The starting design is an antibody Fv set against a mostly helical surface of HypA, a hydrogenase maturation nickel metallochaperone from a Rhodospirillaceae bacterium. All structures and binding effects here are computed; none was measured.

Target sequence: MHEVSLCESILKILEKKAQEDGFSQVVKVQLTVGEYSGACQESMAFCFPMVAKGTLAEGAELEFQSVEGTDLRVSKLEVG

Starting design: VH: EVQLVESGGGLVQPKGSLKLSCAASGFSFSNSPLNWVRQAPGKGLEWVARINTKSRGSVTYYADSVKDRFTISRDDSQSMLYLQMNNLKTEDTAMYYCVRLLFDYWGQGTSVTVSS VL: DIQMTQSPASLSASVGETVTITCRASGNIGRYLAWFQQKQGKSPQLLVYNTKSLQDGVPSRFSGSGSGTQYSLKINSLQPEDFGSYYCQHLDETTTTFGGGTKLEIK

A model of the two together, with the target as the first chain:
Amino acid sequence: MHEVSLCESILKILEKKAQEDGFSQVVKVQLTVGEYSGACQESMAFCFPMVAKGTLAEGAELEFQSVEGTDLRVSKLEVG
Amino acid sequence: EVQLVESGGGLVQPKGSLKLSCAASGFSFSNSPLNWVRQAPGKGLEWVARINTKSRGSVTYYADSVKDRFTISRDDSQSMLYLQMNNLKTEDTAMYYCVRLLFDYWGQGTSVTVSS
Amino acid sequence: DIQMTQSPASLSASVGETVTITCRASGNIGRYLAWFQQKQGKSPQLLVYNTKSLQDGVPSRFSGSGSGTQYSLKINSLQPEDFGSYYCQHLDETTTTFGGGTKLEIK
Repeated sequence: MHEVSLCESILKILEKKAQEDGFSQVVKVQLTVGEYSGACQESMAFCFPMVAKGTLAEGAELEFQSVEGTDLRVSKLEVG
Repeated sequence: EVQLVESGGGLVQPKGSLKLSCAASGFSFSNSPLNWVRQAPGKGLEWVARINTKSRGSVTYYADSVKDRFTISRDDSQSMLYLQMNNLKTEDTAMYYCVRLLFDYWGQGTSVTVSS
Repeated sequence: DIQMTQSPASLSASVGETVTITCRASGNIGRYLAWFQQKQGKSPQLLVYNTKSLQDGVPSRFSGSGSGTQYSLKINSLQPEDFGSYYCQHLDETTTTFGGGTKLEIK
């Protein structure tokens, strides 16, 4: 499923930021999702907790910010 | 630690009603979809219902065997999951468990017996 | 809806043996295939999630594998505490389906 690969990519981004900024746990992730990005928010919301289990993002809240266009990015983090 | 404690089971006659409760602690309840699973005596596991998070509209899903008779609901302020069971049948006799979407922690369950 | 066919329904084995339990889906499923252990009179416990990831505290003698419609749980070098029932589970956005179970008994 396309959304599984997206969630895995998000986790890689979070891990890289954790190494750069020195945090070890993510509490909340805000994603900016363009309506033409090809991402389905419902599928991502289902996939993310499953893919994040055992990672720094386990149990993290996933929040979506819908926009026009094709944007798909991590726009905010809360860390612990 | 993650805990899920089911309650509200008992003996009820066919066509009766019963409401199950599940008290949750040790995790972010409001961020977790939740499920009911049942197990009839000597039988396997059967999924019953799921409710999504409030942020995803608290959308509900049901197994065909319970659709239109059972209602799953949640109270995020009290970290409680509920299962309202109406028009009960003898085949609803089972141990009922509540579990979060990850299915990683199970309580002891609550026993429901539907018998005339 | 996806049906999960689990086999065998029962299995007798000795301590130290290696056994394999299989689960077949009626159509292609994603990686959200889990395995549960249930000992007599106890609640189920998660063993494997996402096809091959071990839950914390599960011994490495357990391993999951599979893709598409065919999935397996392998238990190397059976221990006395491994006897009980095992269930596979498929999880998707709307529903969950359990296999019919496998009872693993001491020979």

Binder residues carry H: or L: for the heavy or light chain, and target residues have no prefix. Numbering is sequential along each chain.

H:Leu101, L:Tyr32 and L:Leu91 gather around the hydrophobic pair Phe46 and Met50. Lys53 meets H:Leu102 and L:Tyr49, hydrogen-bonds with L:Gln55 and forms a salt bridge with H:Asp104. Other salt bridges join H:Arg56 to Glu42 and L:Arg31 to Glu8. This design is the first baseline, the running best on which each mutant is built and against which it is compared.

## Mutant 1

What follows from tryptophan in place of L:Tyr49 and serine in place of L:Glu93?

The mutant is predicted to bind far worse. The framework tyrosine rests on Lys53, while the CDR-L3 glutamate hydrogen-bonds to Ser43 and touches Phe46. The mutant cannot be placed reliably, so its contacts are unknown, and neither edit can be singled out.

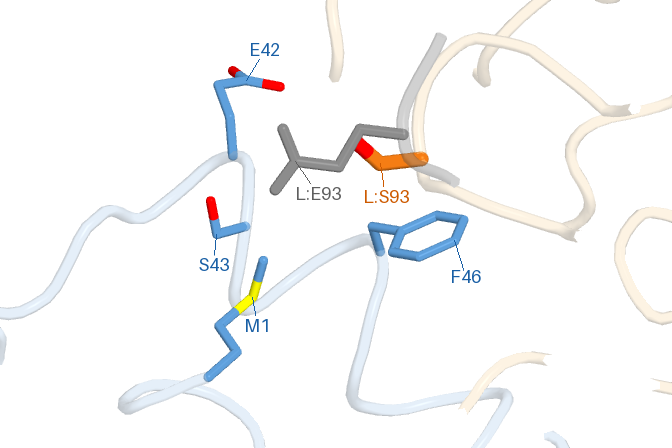
Serine (orange) in place of L:Glu93 (gray), overlaid on the baseline pose, with target residues Met1, Glu42, Ser43 and Phe46 in blue. Throughout, dashed lines are the polar contacts of just the one model drawn; the discussion ignores those that don't recur across predictions.

## Mutant 2

Does aspartate in place of L:Gly30 matter?

The score is essentially unchanged, and the baseline stays. This CDR-L1 glycine has no lasting target contact, and aspartate only grazes Met1 and Val4, suggesting a peripheral position.

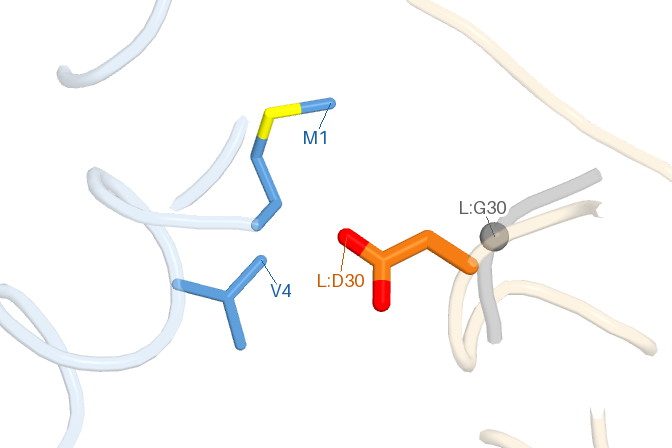
Aspartate in place of L:Gly30, with Met1 and Val4.

## Mutant 3

How does serine in place of L:Asn50 fare alongside isoleucine in place of L:Leu91?

The pair scores far below the baseline. The CDR-L2 asparagine hydrogen-bonds to the Met50 backbone, and the CDR-L3 leucine lies against Phe46 and Met50. Shorter reach or altered branching could spoil that fit, but there is no dependable model of the new complex to check.

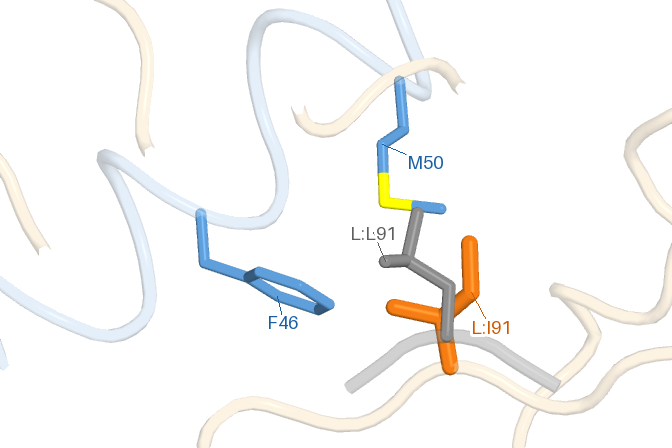
Isoleucine in place of L:Leu91, with Phe46 and Met50.

## Mutant 4

What about glutamine in place of L:Tyr49 and valine in place of L:Asp92?

This mutant is far inferior by the score, and its placement is uncertain. The edits remove an aromatic ring from beside Lys53 and a CDR-L3 charge that merely brushes Phe46. The ring seems the likelier loss, though the effects are not separated.

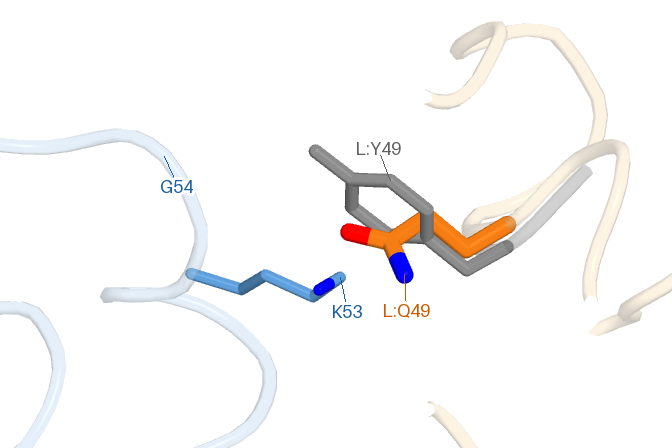
Glutamine in place of L:Tyr49, overlaid on the baseline pose, with Lys53 and Gly54.

## Mutant 5

What comes of leucine in place of L:Tyr32 and isoleucine in place of L:Glu93?

The mutant is predicted to bind better, and both edits enter the baseline. In CDR-L1, leucine keeps the tyrosine's contacts with Phe46 and Met50 but gives up Val4 and Cys47. Isoleucine loses the Ser43 hydrogen bond and lies against Glu42 and Phe46. Elsewhere, H:Leu102 gains Pro49 and H:Leu101 loses Met50.

A nonpolar side chain plausibly suits Phe46 and avoids putting one acid near another, Glu42, but either edit could supply the gain.

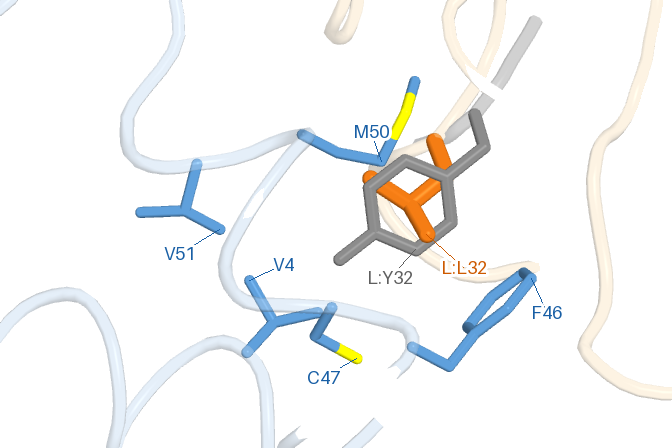
Leucine in place of L:Tyr32, with Val4, Phe46, Cys47, Met50 and Val51.

## Mutant 6

What does proline in place of L:Leu91 do?

It scores above the baseline and is carried forward. Leucine touches Phe46 and Met50, whereas proline here keeps only Met50. H:Leu101 regains Met50, and L:Leu32 loses Phe46. These contacts do not readily explain the gain; proline's restricted backbone may favor a useful CDR-L3 shape.

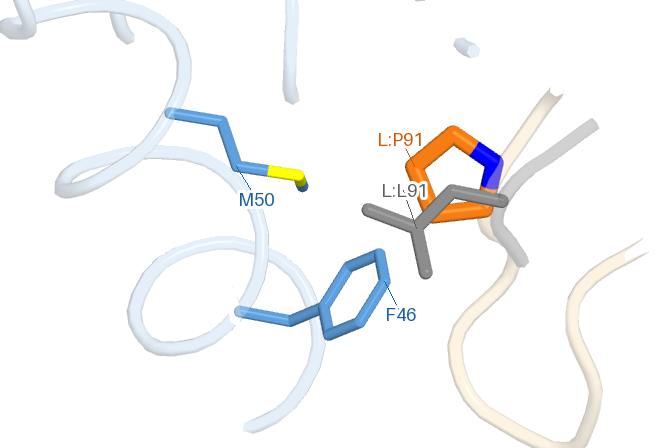
Proline in place of L:Leu91, with Phe46 and Met50.

## Mutant 7

How does histidine in place of L:Tyr49 compare?

It is predicted to bind far worse. Histidine still rests on Lys53 and adds a hydrogen bond to its backbone, but the bond from L:Gln55 disappears and H:Arg100 now lies close to the lysine. Lost pairing and repulsion between positive charges may outweigh the new bond.

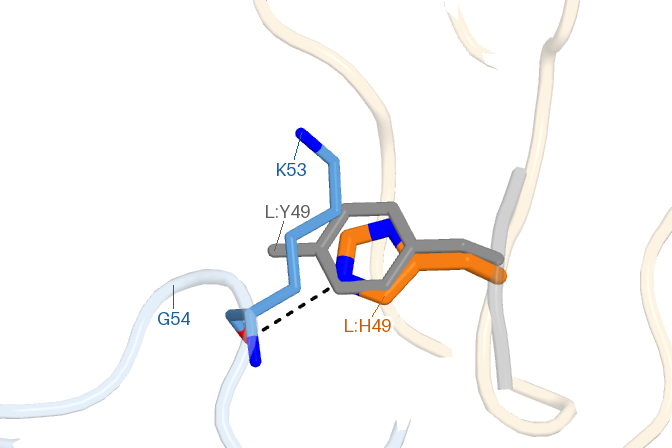
Histidine in place of L:Tyr49, with Lys53 and Gly54.

## Mutant 8

What happens with glycine in place of L:Ile29 and aspartate in place of L:Asn50?

The mutant scores far below the baseline and has no trustworthy bound arrangement. The isoleucine only skims Met1 but may support CDR-L1 from within. Aspartate lacks the amide with which asparagine donates a hydrogen bond to the Met50 backbone. Either change could be responsible.

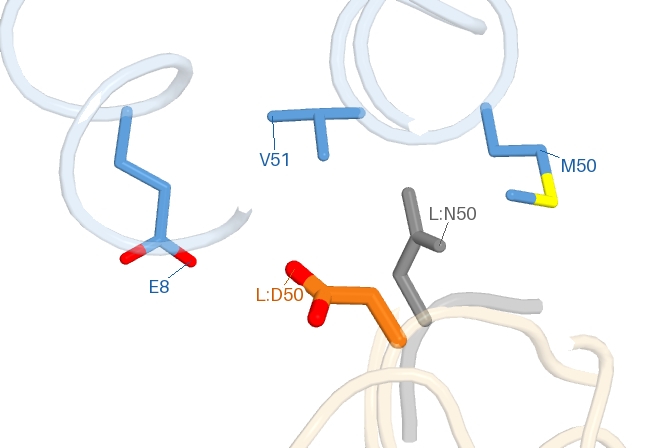
Aspartate in place of L:Asn50, overlaid on the baseline pose, with Glu8, Met50 and Val51.

## Mutant 9

Where do tryptophan in place of H:Pro33 and phenylalanine in place of L:Leu32 lead?

The result is superior by the score and becomes the baseline. The CDR-H1 proline makes no consistent contact, while tryptophan reaches Ala45 and Phe46. Phenylalanine keeps the leucine's Val4 and Met50 contacts and adds Cys47 and Val51. H:Arg56 also gains Phe64, and L:Arg31 gains Val4. The larger rings probably cover the hydrophobic surface more fully, though their separate shares are unknown.

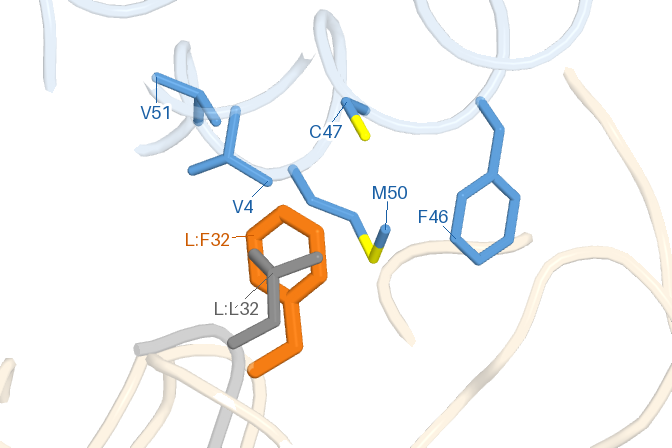
Phenylalanine in place of L:Leu32, with Val4, Phe46, Cys47, Met50 and Val51.

## Mutant 10

Does glutamate in place of L:Asp92 change anything?

The mutant scores about level with the baseline and is not kept. Both acids only brush Phe46, so the extra length appears to offer little, even though H:Leu102 picks up Pro49.

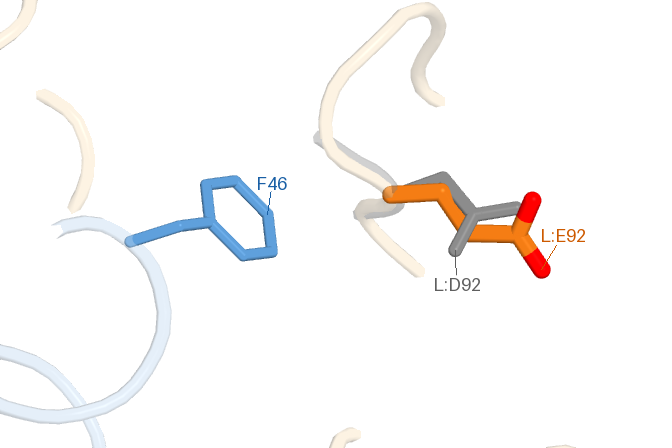
Glutamate in place of L:Asp92, with Phe46.

## Mutant 11

What is the effect of tyrosine in place of L:Arg31?

Predicted binding is about the same, so arginine stays. Tyrosine retains Val4 and exchanges the Glu8 salt bridge for packing and a hydrogen bond to that residue, while L:Pro91 loses Met50. The exchange seems roughly even, suggesting that this CDR-L1 site does not require a charge.

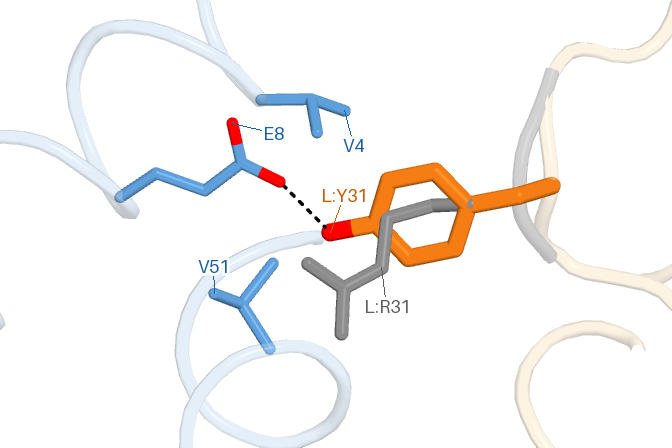
Tyrosine in place of L:Arg31, with Val4, Glu8 and Val51.

## Mutant 12

How does the design respond to proline in place of H:Leu101?

It is predicted to bind worse. The CDR-H3 leucine lies against Phe46 and Met50, but proline holds no stable contact. H:Trp33 also loses Ala45, and L:Arg31 loses Val4. Proline probably lacks the reach for this central site and may reshape the loop.

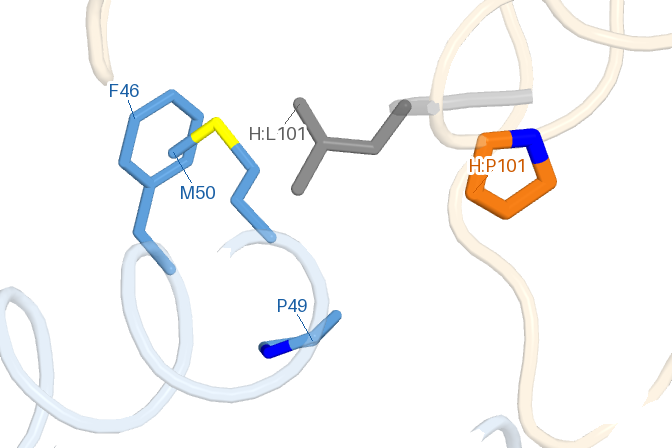
Proline in place of H:Leu101, with Phe46, Pro49 and Met50.

## Mutant 13

What if the original residue returns, with leucine in place of L:Pro91?

The reversal scores below the baseline. In this setting both residues touch Phe46 and Met50, and with leucine present L:Phe32 even gains Phe46. Contacts again fail to explain the preference for proline, leaving loop shape a possible reason.

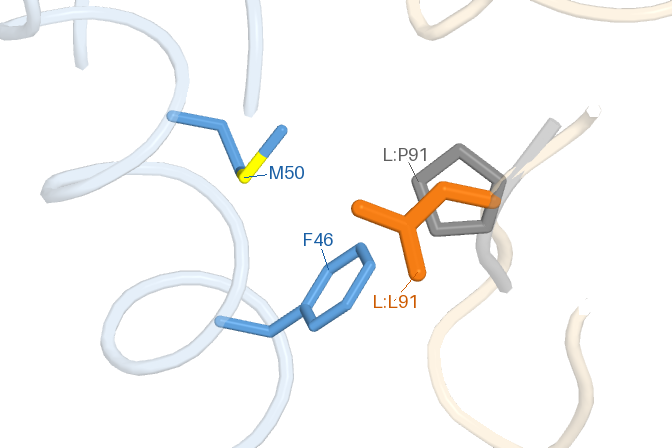
Leucine in place of L:Pro91, with Phe46 and Met50.

## Mutant 14

What results from glycine in place of H:Leu101 and tryptophan in place of L:Tyr49?

By the score, the pair is far inferior. Glycine gives up the leucine's hold on Phe46 and Met50. Tryptophan stays against Lys53, but H:Leu102 loses that residue, and contacts with Ala45 and Val4 also lapse. New contacts from H:Arg50 to Phe46 and H:Leu102 to Pro49 apparently cannot compensate. A central gap and extra bulk beside Lys53 could both contribute.

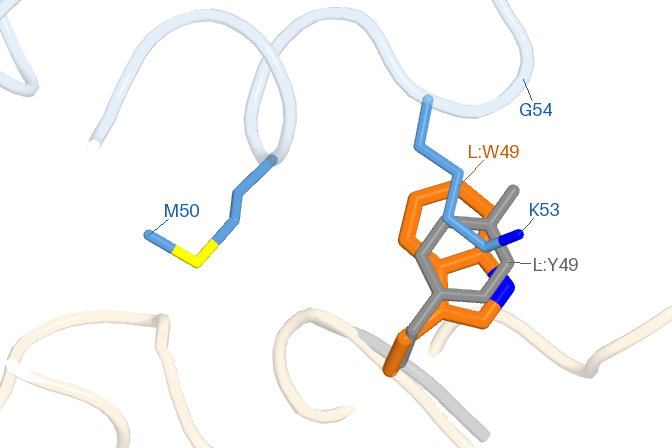
Tryptophan in place of L:Tyr49, with Met50, Lys53 and Gly54.

## Mutant 15

How about arginine in place of H:Leu101 with serine in place of L:Asn50?

This mutant is predicted to bind far worse. It puts a charge where leucine meets Phe46 and Met50 and shortens the side chain that bonds to the Met50 backbone. Burying that charge would probably be costly, but the complex is too uncertain to confirm a cause.

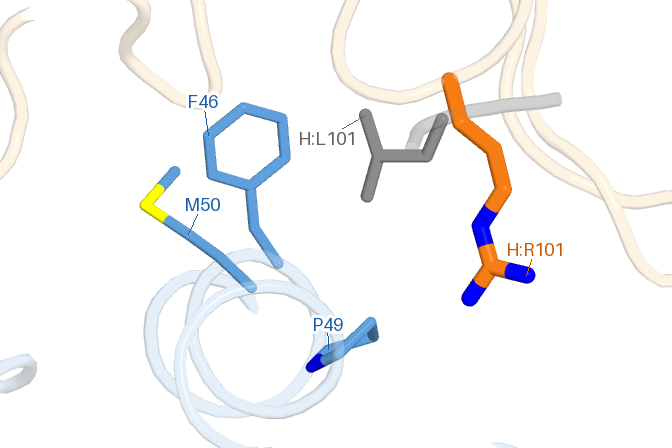
Arginine in place of H:Leu101, with Phe46, Pro49 and Met50.

## Mutant 16

What do serine in place of H:Asp104 and valine in place of L:Ile93 do together?

They score far below the baseline. The CDR-H3 salt bridge to Lys53 gives way to a glancing contact. Valine keeps Phe46 but not Glu42, and L:Arg31 loses Val4. Depriving the lysine of its countercharge is a plausible cause, although the smaller valine may also matter.

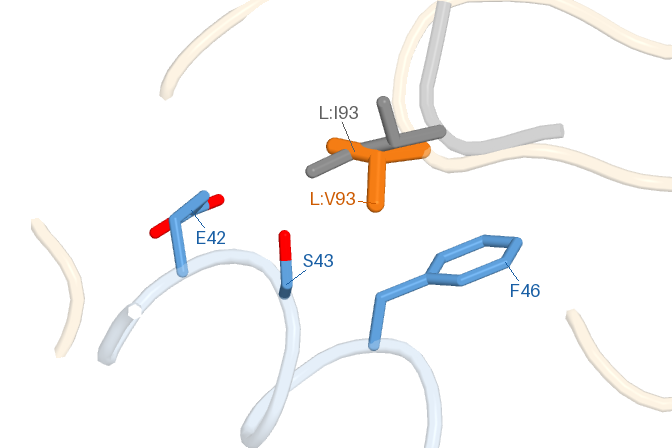
Valine in place of L:Ile93, with Glu42, Ser43 and Phe46.

## Mutant 17

How does leucine in place of H:Arg56 combine with glycine in place of L:Asn50?

The two designs are comparable by the score, and the baseline stands. In CDR-H2, leucine trades the Glu42 salt bridge and Phe64 contact for packing against Gln41 and Glu42. Glycine drops the Met50 backbone bond, and some packing on Met50 and Val4 goes too. A new hydrogen bond from H:Tyr61 to Glu42, with H:Leu102 reaching Pro49, may offset these losses.

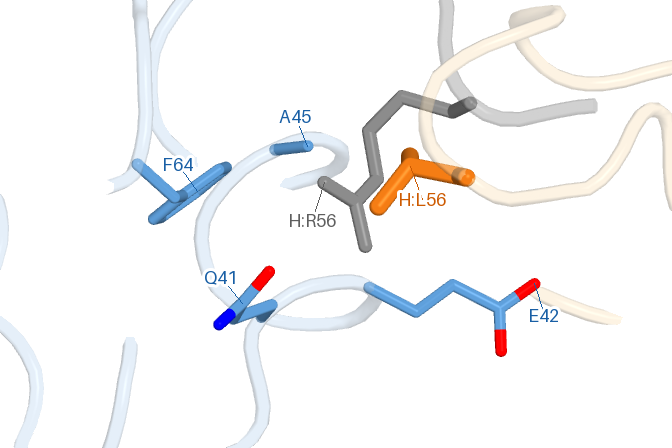
Leucine in place of H:Arg56, with Gln41, Glu42, Ala45 and Phe64.

## Mutant 18

What does histidine in place of H:Arg56 bring?

Predicted binding hardly moves, and the edit is not adopted. Histidine keeps Phe64 but loses the Glu42 salt bridge. Again H:Tyr61 bonds to Glu42, H:Leu102 gains Pro49 and H:Leu101 loses Met50. This salt bridge appears replaceable.

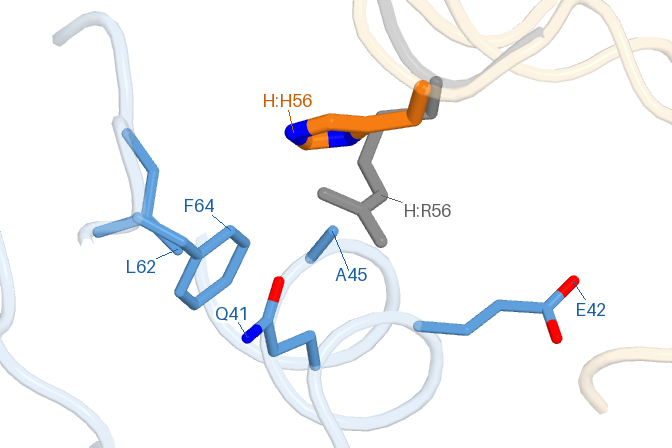
Histidine in place of H:Arg56, with Gln41, Glu42, Ala45, Leu62 and Phe64.

## What the target wants

The best design overall is mutant 9: VH: EVQLVESGGGLVQPKGSLKLSCAASGFSFSNSWLNWVRQAPGKGLEWVARINTKSRGSVTYYADSVKDRFTISRDDSQSMLYLQMNNLKTEDTAMYYCVRLLFDYWGQGTSVTVSS VL: DIQMTQSPASLSASVGETVTITCRASGNIGRFLAWFQQKQGKSPQLLVYNTKSLQDGVPSRFSGSGSGTQYSLKINSLQPEDFGSYYCQHPDITTTTFGGGTKLEIK

It carries H:Trp33, L:Phe32, L:Pro91 and L:Ile93, has a confidently modelled interface, and is predicted to bind far better than the start.

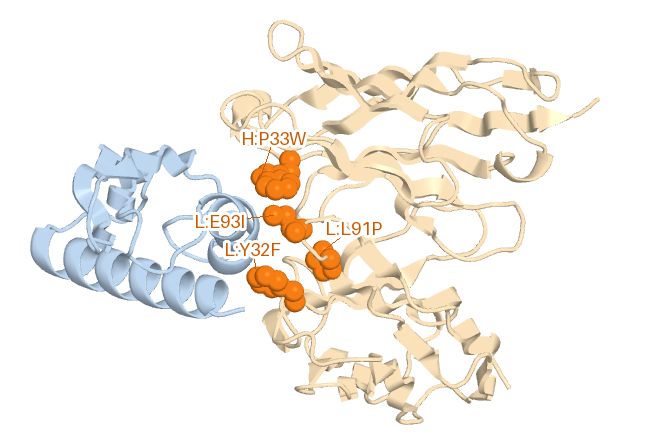
The final complex, with the target pale blue, the binder pale orange and side chains that differ from the start as orange spheres.

The predictions favor broad nonpolar coverage of the helix bearing Phe46 and Met50. H:Leu101 and L:Pro91 sit at its center, each supported by single edits. The aromatic H:Trp33 and L:Phe32 and the aliphatic L:Ile93 extend that coverage, although each arrives as half of a pair. The predictions also favor keeping Lys53 surrounded by the acid H:Asp104, the ring of L:Tyr49, the amide of L:Gln55 and the nonpolar H:Leu102.

The edges allow more freedom: the edits tried at L:Gly30, L:Arg31 and H:Arg56 change little, as does glutamate in place of L:Asp92. L:Asn50 is unresolved, since serine and aspartate appear only in poorly scoring pairs, while glycine appears in a neutral one.

The changes to avoid, by these predictions, are shrinking or charging H:Leu101, restoring leucine in place of L:Pro91, replacing L:Tyr49 and probably removing the charge of H:Asp104.